The starting design is a 91-residue helical minibinder that lies across the strands, loops and a neighbouring helix of its target, a thiamine-binding protein domain-containing protein from Hoyosella. All structures and binding effects described here are computed, and experiments might show otherwise.

Target sequence: MLLAFSVSPAAGDDSGSVSAAVAAAIRVVRESGLPHETTAMFTTIEGEWDEVMAVVKRACDAVGQYSSRTSLVLKADIRPGFTGQLQAKVERVESLLSDSPDQ

Starting binder sequence: SRFEELLEKYEDYFIGMRKGHGYAGNLAFLAEEEGFTEEELRESAENSKREEIREVFPFLSEEEVEELAEGFAEEMMEEYEEYLEEEEANS

This is the structural model for those sequences.
């Protein structure tokens, strides 16, 4: 599956450093060893359902160290038996950018 | 602005998108850990928002999608700049 999520400390009583909280969550993803990509809106992970959801849960827990409330947004493309989808997506974007004249 | 006109025209569809999740942390990560320039951050924000708008609202025209993506990306960049100012004030 491909799962895109964004986790952030929610506005509340002690919103600490948003950057530090989100970096901690992305570090959890990075250390998982799963294929991943971070864009402005989402961190996307590729893997099996249980592996990916466990990583997302730990990422949310990491943010929970910085705030009493956590905001999570996620979406998933569930395609059993498909792998390498994230790498193909990244290569296509770079190809399109390379084909554009010095725009 | 065209962005504000589109927000008013489709207000019932976008009310949650404007009052939702903050993305300043992802932008900060890209800048600090991946070395993204301000222009690269803005481009990533616009591309991500364009993709989201096309997925959620398939009835919008290409012009409407582009204008909304640009407007929302600018809001994300403003949120990020405000976050950076808060970080300096609190350090």

Binder helix 2 runs along target T38 to M41, with F29 reaching target I26 and R30, while H21 in the preceding loop hydrogen-bonds to target S6 and S71. Helix 3 flanks target M41 and forms salt bridges with target K75 and K89. Helix 4 meets target S17 to S19 through Y83 and E87. Each variant is compared with its parent, the best design so far, and residues belong to the binder unless marked as the target's.

Following L30S, predicted affinity for the target falls sharply relative to the parent. L30 rests against target T38 and T39, whereas the serine variant cannot be placed on the target with confidence. Serine is probably too small and polar to cover these threonines, although the uncertain pose makes this reading tentative. L30 is retained.

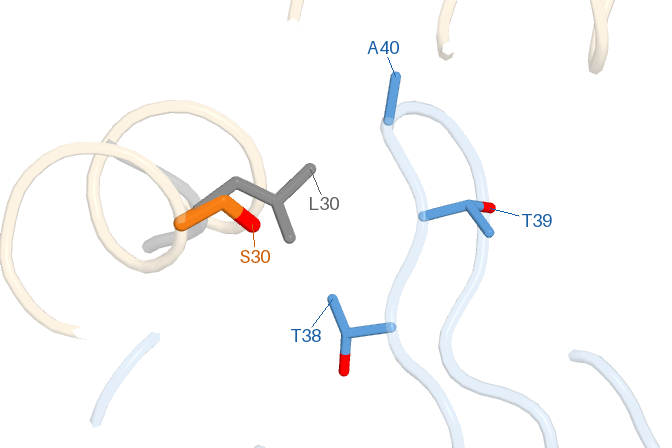
L30S near target T38, T39 and A40, with the variant laid onto the parent's pose, the old side chain in gray, the new one in orange and target residues in blue. The close-ups each come from a single predicted structure, whose polar contacts are dashed; the text counts only contacts that most of the models share.

Once Y83L is introduced, the binder is predicted to hold the target more tightly. In helix 4, the tyrosine hydrogen-bonds to target S17 and S19 and lies against target V18; leucine keeps only the V18 contact. E87 gains hydrogen bonds to the target S19 side chain and the backbone of target V18 and S19, while E51 loses its salt bridge with target K89. The smaller leucine may make room for the glutamate while still giving the valine a nonpolar partner. This variant becomes the parent.

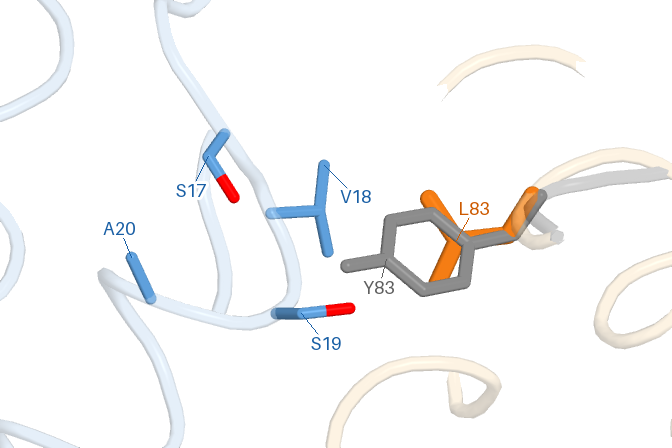
Y83L beside target S17, V18, S19 and A20.

The E55R/E87L variant is computed to be strongly detrimental. In helix 3, the salt bridge from E55 to target K75 gives way to two positive charges close together. L87 only grazes the target and cannot make the glutamate's hydrogen bonds to target S17, V18 and S19. New contacts from L83 and E86 to target S15 apparently do not compensate. Either substitution could account for the loss, and neither is kept.

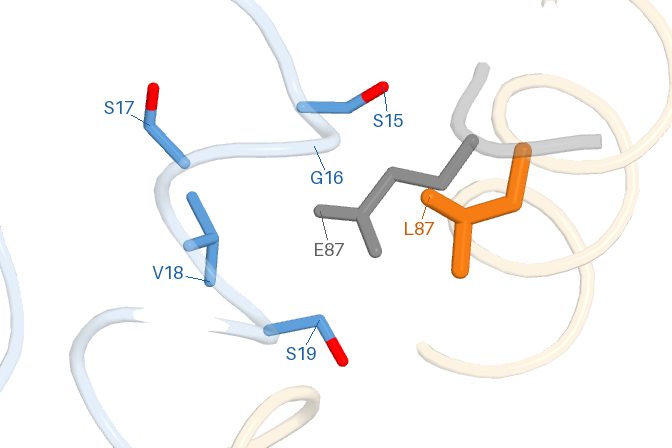
E87L with the target segment from S15 to S19.

H21R/Y23N/S44N/K49L renders the binder stickier toward the target in the model. R21 leaves the histidine's site around target S6 and S71 and leans on target V18. N23 in helix 2 trades the tyrosine's contacts with target S6 and M41 for hydrogen bonds to the backbone of target A40 and M41. In helix 3, N44 keeps the hydrogen bond to the target A40 backbone and adds contact with target T39, while L49 touches target M41 as the lysine does. E52 also gains a salt bridge with target K75. A better fit around the target A40 and M41 loop is a plausible cause, but the individual contributions cannot be separated. All four substitutions are carried forward.

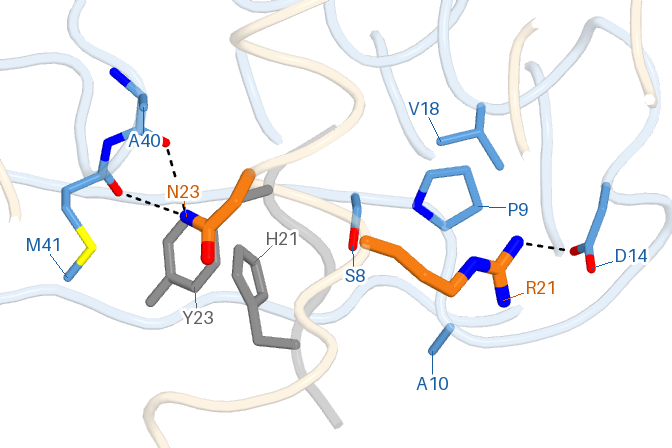
H21R and Y23N near target S8, V18, A40 and M41, with the old binder laid onto the new pose.

If E51R/E75I is applied, the variant is expected to outperform the parent as a binder. In this parent, E51 of helix 3 again pairs with target K89. R51 instead forms a salt bridge with target E37, lying against the lysine despite their like charges. Position 75 in helix 4 has no stable target contact before or after. Elsewhere, M17 of helix 1 settles against target F42, V73 and K75. The new charge pair and the methionine contacts may explain the gain, though an indirect role for I75 remains possible. Both substitutions join the parent.

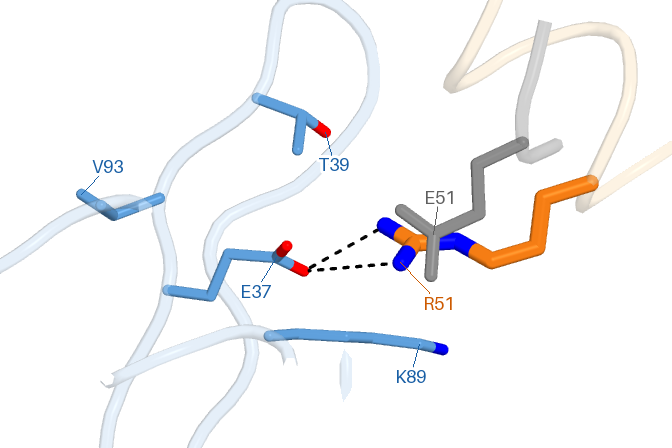
E51R among target E37, T39, K89 and V93.

With G22H, modelled affinity decreases from that of the parent. G22, at the start of helix 2, hydrogen-bonds through its backbone to target S8. Histidine replaces this bond with others to target S6 and S71, while N23 loses its bond to the target M41 backbone and M17 leaves target K75. The added side chain seems to cost more in close backbone approach than it returns in contacts. Glycine stays.

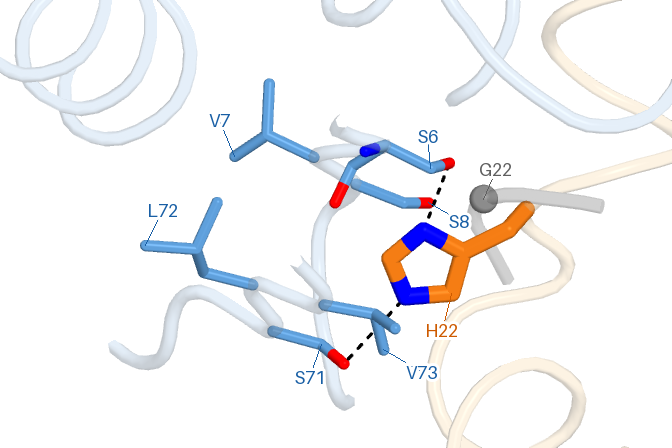
G22H facing target S6 to S8 and S71 to V73.

Once N23W/G25L is in place, the binder is predicted to bind far more loosely. W23 lies on target M41 and still bonds to its backbone, but lacks the asparagine's bond to target A40. Also in helix 2, G25 scarcely reaches target V22, whereas L25 contacts target S8, V18 and V22. The salt bridge between E33 and target R27 disappears. Extra bulk at either position may unseat this closely fitted helix, and the pair is discarded.

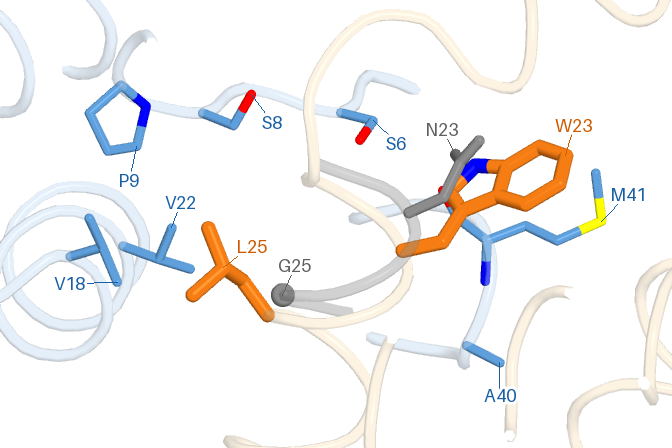
N23W and G25L with target S8, V18, V22, A40 and M41.

For R51Y/E52Q, the predicted effect on binding is highly detrimental. Y51 remains against target K89 but has no salt bridge to target E37. Q52 stays on target M41, loses target F42, and makes a hydrogen bond to target K75 in place of a salt bridge. Helix 3 thus gives up charge pairing at both positions, which probably outweighs any relief from repulsion near target K89. The parent is unchanged.

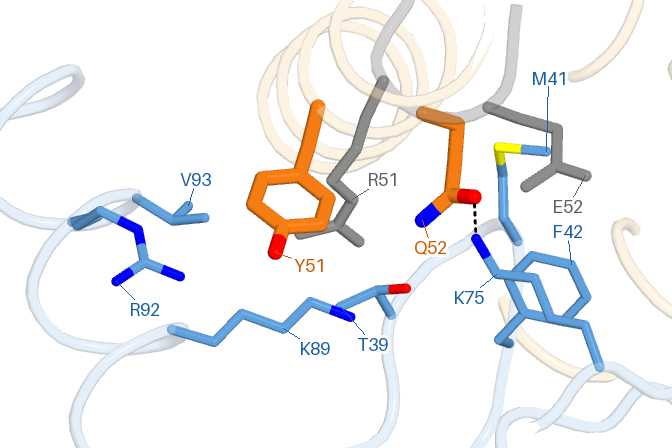
R51Y and E52Q near target M41, F42, K75 and K89.

G22A/F36V leaves the modelled binder much less sticky toward the target. A22 only brushes target S6 to S8, and the backbone hydrogen bonds from both positions 21 and 22 to target S8 are lost. Loop position 36 makes no lasting target contact as either residue. As with histidine, a side chain at position 22 appears to obstruct the backbone, although V36 might also disturb the binder's own fold. Neither substitution is retained.

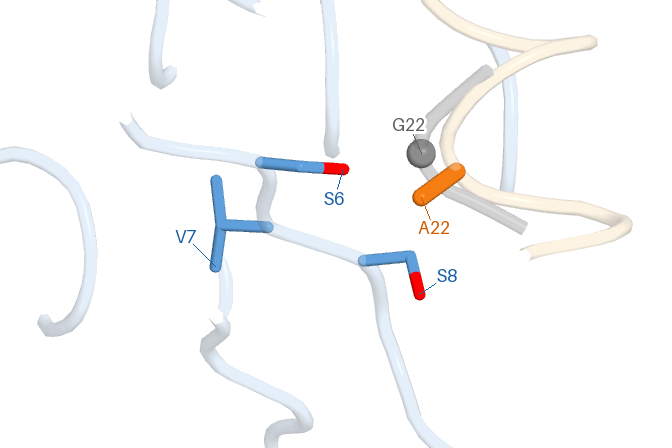
G22A next to target S6, V7 and S8.

If N23Y/E34M/N44V/R51G is made, the parent is expected to remain by far the better binder. Y23 and V44 give up the asparagines' hydrogen bonds to the target loop backbone, with the tyrosine skimming the surface and the valine contacting target L97. G51 loses the salt bridge with target E37, and M34 loses only a marginal contact with target R30. The combined removal of polar anchors is the likely cause, and the set is dropped.

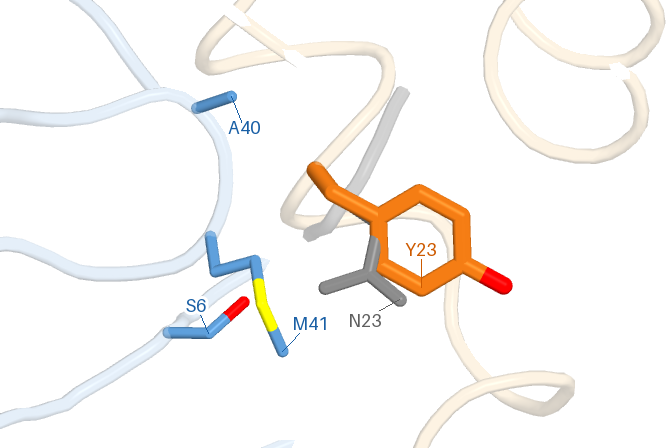
N23Y with target S6, A40 and M41.

After F29Y/E87G, computed affinity is lower than the parent's. In helix 2, Y29 preserves the ring's contacts with target A23 and I26, adds target T38 and hydrogen-bonds to target R30. G87 loses all the glutamate's hydrogen bonds to target S17 through S19. That loss is the more obvious explanation, but the tyrosine is not tested alone and its effect is unknown. F29 and E87 remain.

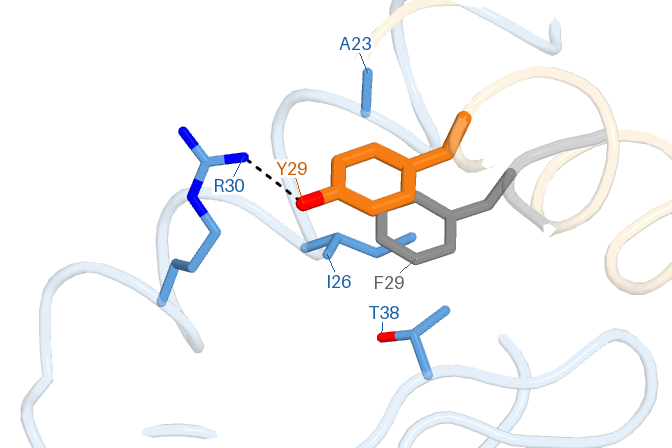
F29Y beside target A23, I26, R30 and T38.

Once the binder carries L30K/R51N, its predicted hold on the target is much looser. L30 contacts target T39 and R51 pairs with target E37, but neither replacement engages the target steadily. The pose shifts, M17 leaves target F42 and K75, and the R21 backbone releases target S8. Together with L30S, this suggests that position 30 needs a nonpolar side chain, although N51 may share responsibility. The parent stands.

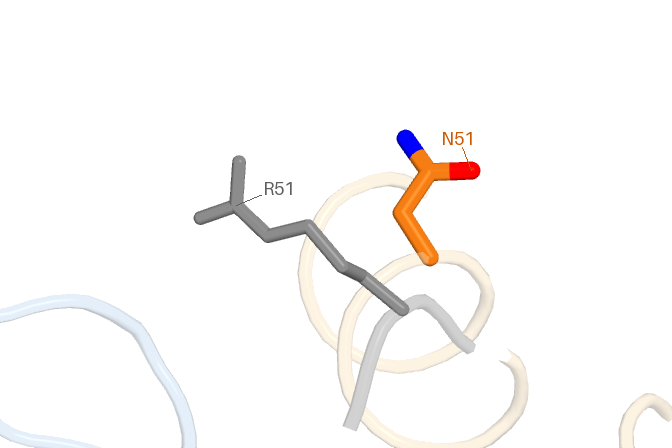
R51N with the old binder laid onto the new pose and no target residue near enough to be drawn.

The N26D/E33Q variant is modelled as severely detrimental. N26 in helix 2 nestles against target T38 and A40 and hydrogen-bonds to the target T39 backbone, whereas D26 makes only glancing contacts. Aspartate has a similar shape, but it lacks the amide's hydrogen-bond donor and brings a charge that this site may not tolerate. Q33 also loses the salt bridge with target R27, and M17 withdraws from the target strands. Neither substitution is carried forward.

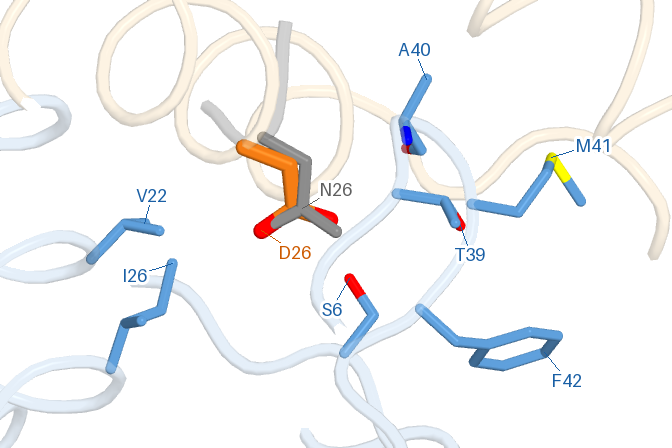
N26D among target S6, V22, I26 and T39 to F42.

L27F/E34I is predicted to make the binder far less sticky toward the target. The contacts at these helix 2 positions do not explain the result: F27 touches target A40 as leucine does, and I34, like the glutamate, hardly reaches target R30. M17 moves from target F42, V73 and K75 to target M41, so the effect may be indirect. The parent is kept.

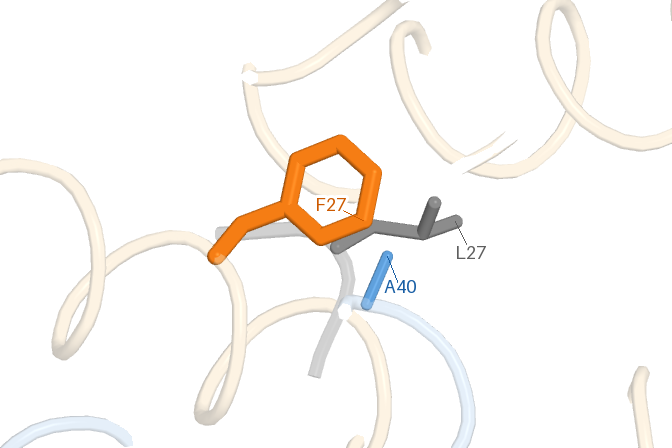
L27F beside target A40.

If E52D/L83E is introduced, the parent is predicted to be the stronger binder by a wide margin. The shorter D52 keeps the salt bridge with target K75 and the contact with target M41, but no longer reaches target F42. E83 still lies against target V18, placing a charged residue beside a nonpolar one, and E33 loses its pairing with target R27. Reduced reach, mismatched polarity or both may be responsible. The variant is set aside.

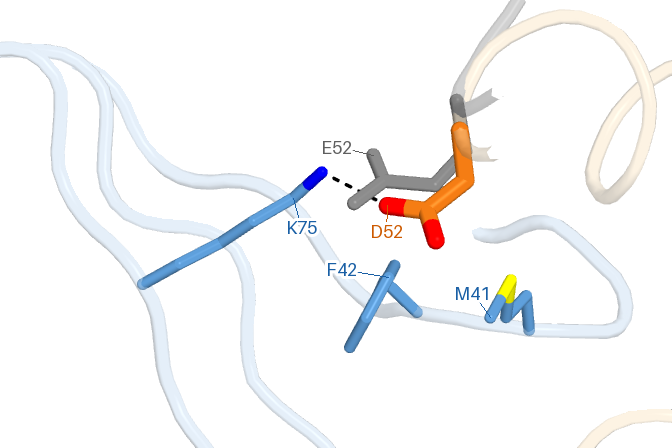
E52D with target M41, F42 and K75.

Following R51E/L83Y, predicted affinity drops steeply from the parent's. Both substitutions restore starting residues. E51 pairs with target K89 in place of target E37, Y83 regains hydrogen bonds to target S19, and M17 loses target F42 and K75. The result agrees with the earlier gains in the opposite direction and suggests that favorable-looking local bonds can come at the expense of the wider fit. R51 and L83 are retained.

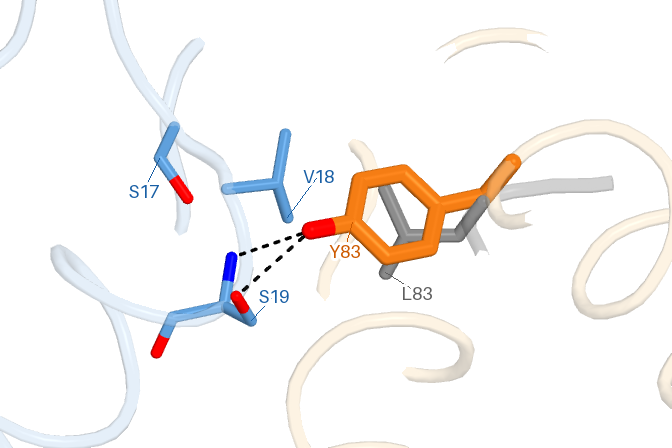
L83Y beside target S17, V18 and S19.

The best design overall is H21R/Y23N/S44N/K49L/E51R/E75I/Y83L. It is predicted to bind far better than the starting design, and its interface is modelled with confidence.

Final binder sequence: SRFEELLEKYEDYFIGMRKGRGNAGNLAFLAEEEGFTEEELRENAENSLRREIREVFPFLSEEEVEELAEGFAEIMMEEYEELLEEEEANS

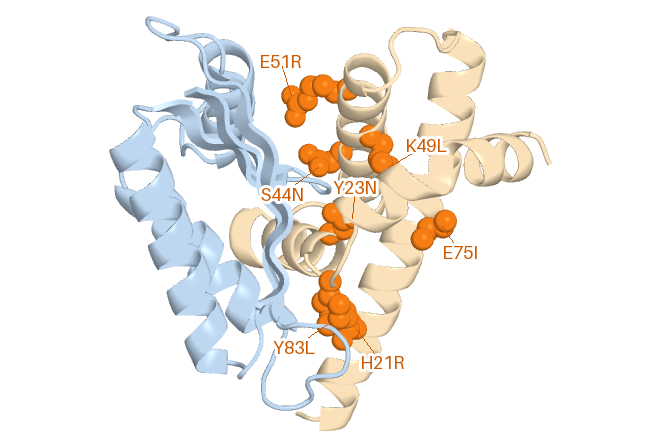
The final complex, with the target in pale blue, the binder in pale orange and the side chains that differ from the start as orange spheres.

The predictions favor a binder that surrounds target T38 to M41 with neutral hydrogen-bonding groups and moderate nonpolar bulk. Asparagines at 23, 26 and 44 engage the backbone of this segment, while L27, L30, L49 and M76 cover its surface. Glycine at 22 allows a close approach to target S8, M17 lies on the target strands, and F29 rests on the target helix. At target S17 to S19, the preferred arrangement is leucine at 83 beside a hydrogen-bonding glutamate at 87. Complementary charges complete the interface: E33 with target R27, R51 with target E37, and E52 and E55 with target K75.

Single substitutions argue most directly against serine at 30, histidine at 22 and tyrosine at 83. Less certainly, since the evidence comes from combined substitutions, the predictions also disfavor larger side chains at 23, 25 and 27, acids at 26 and 83, a shorter acid at 52, and removal or reversal of the charges at 33, 51, 52, 55 and 87.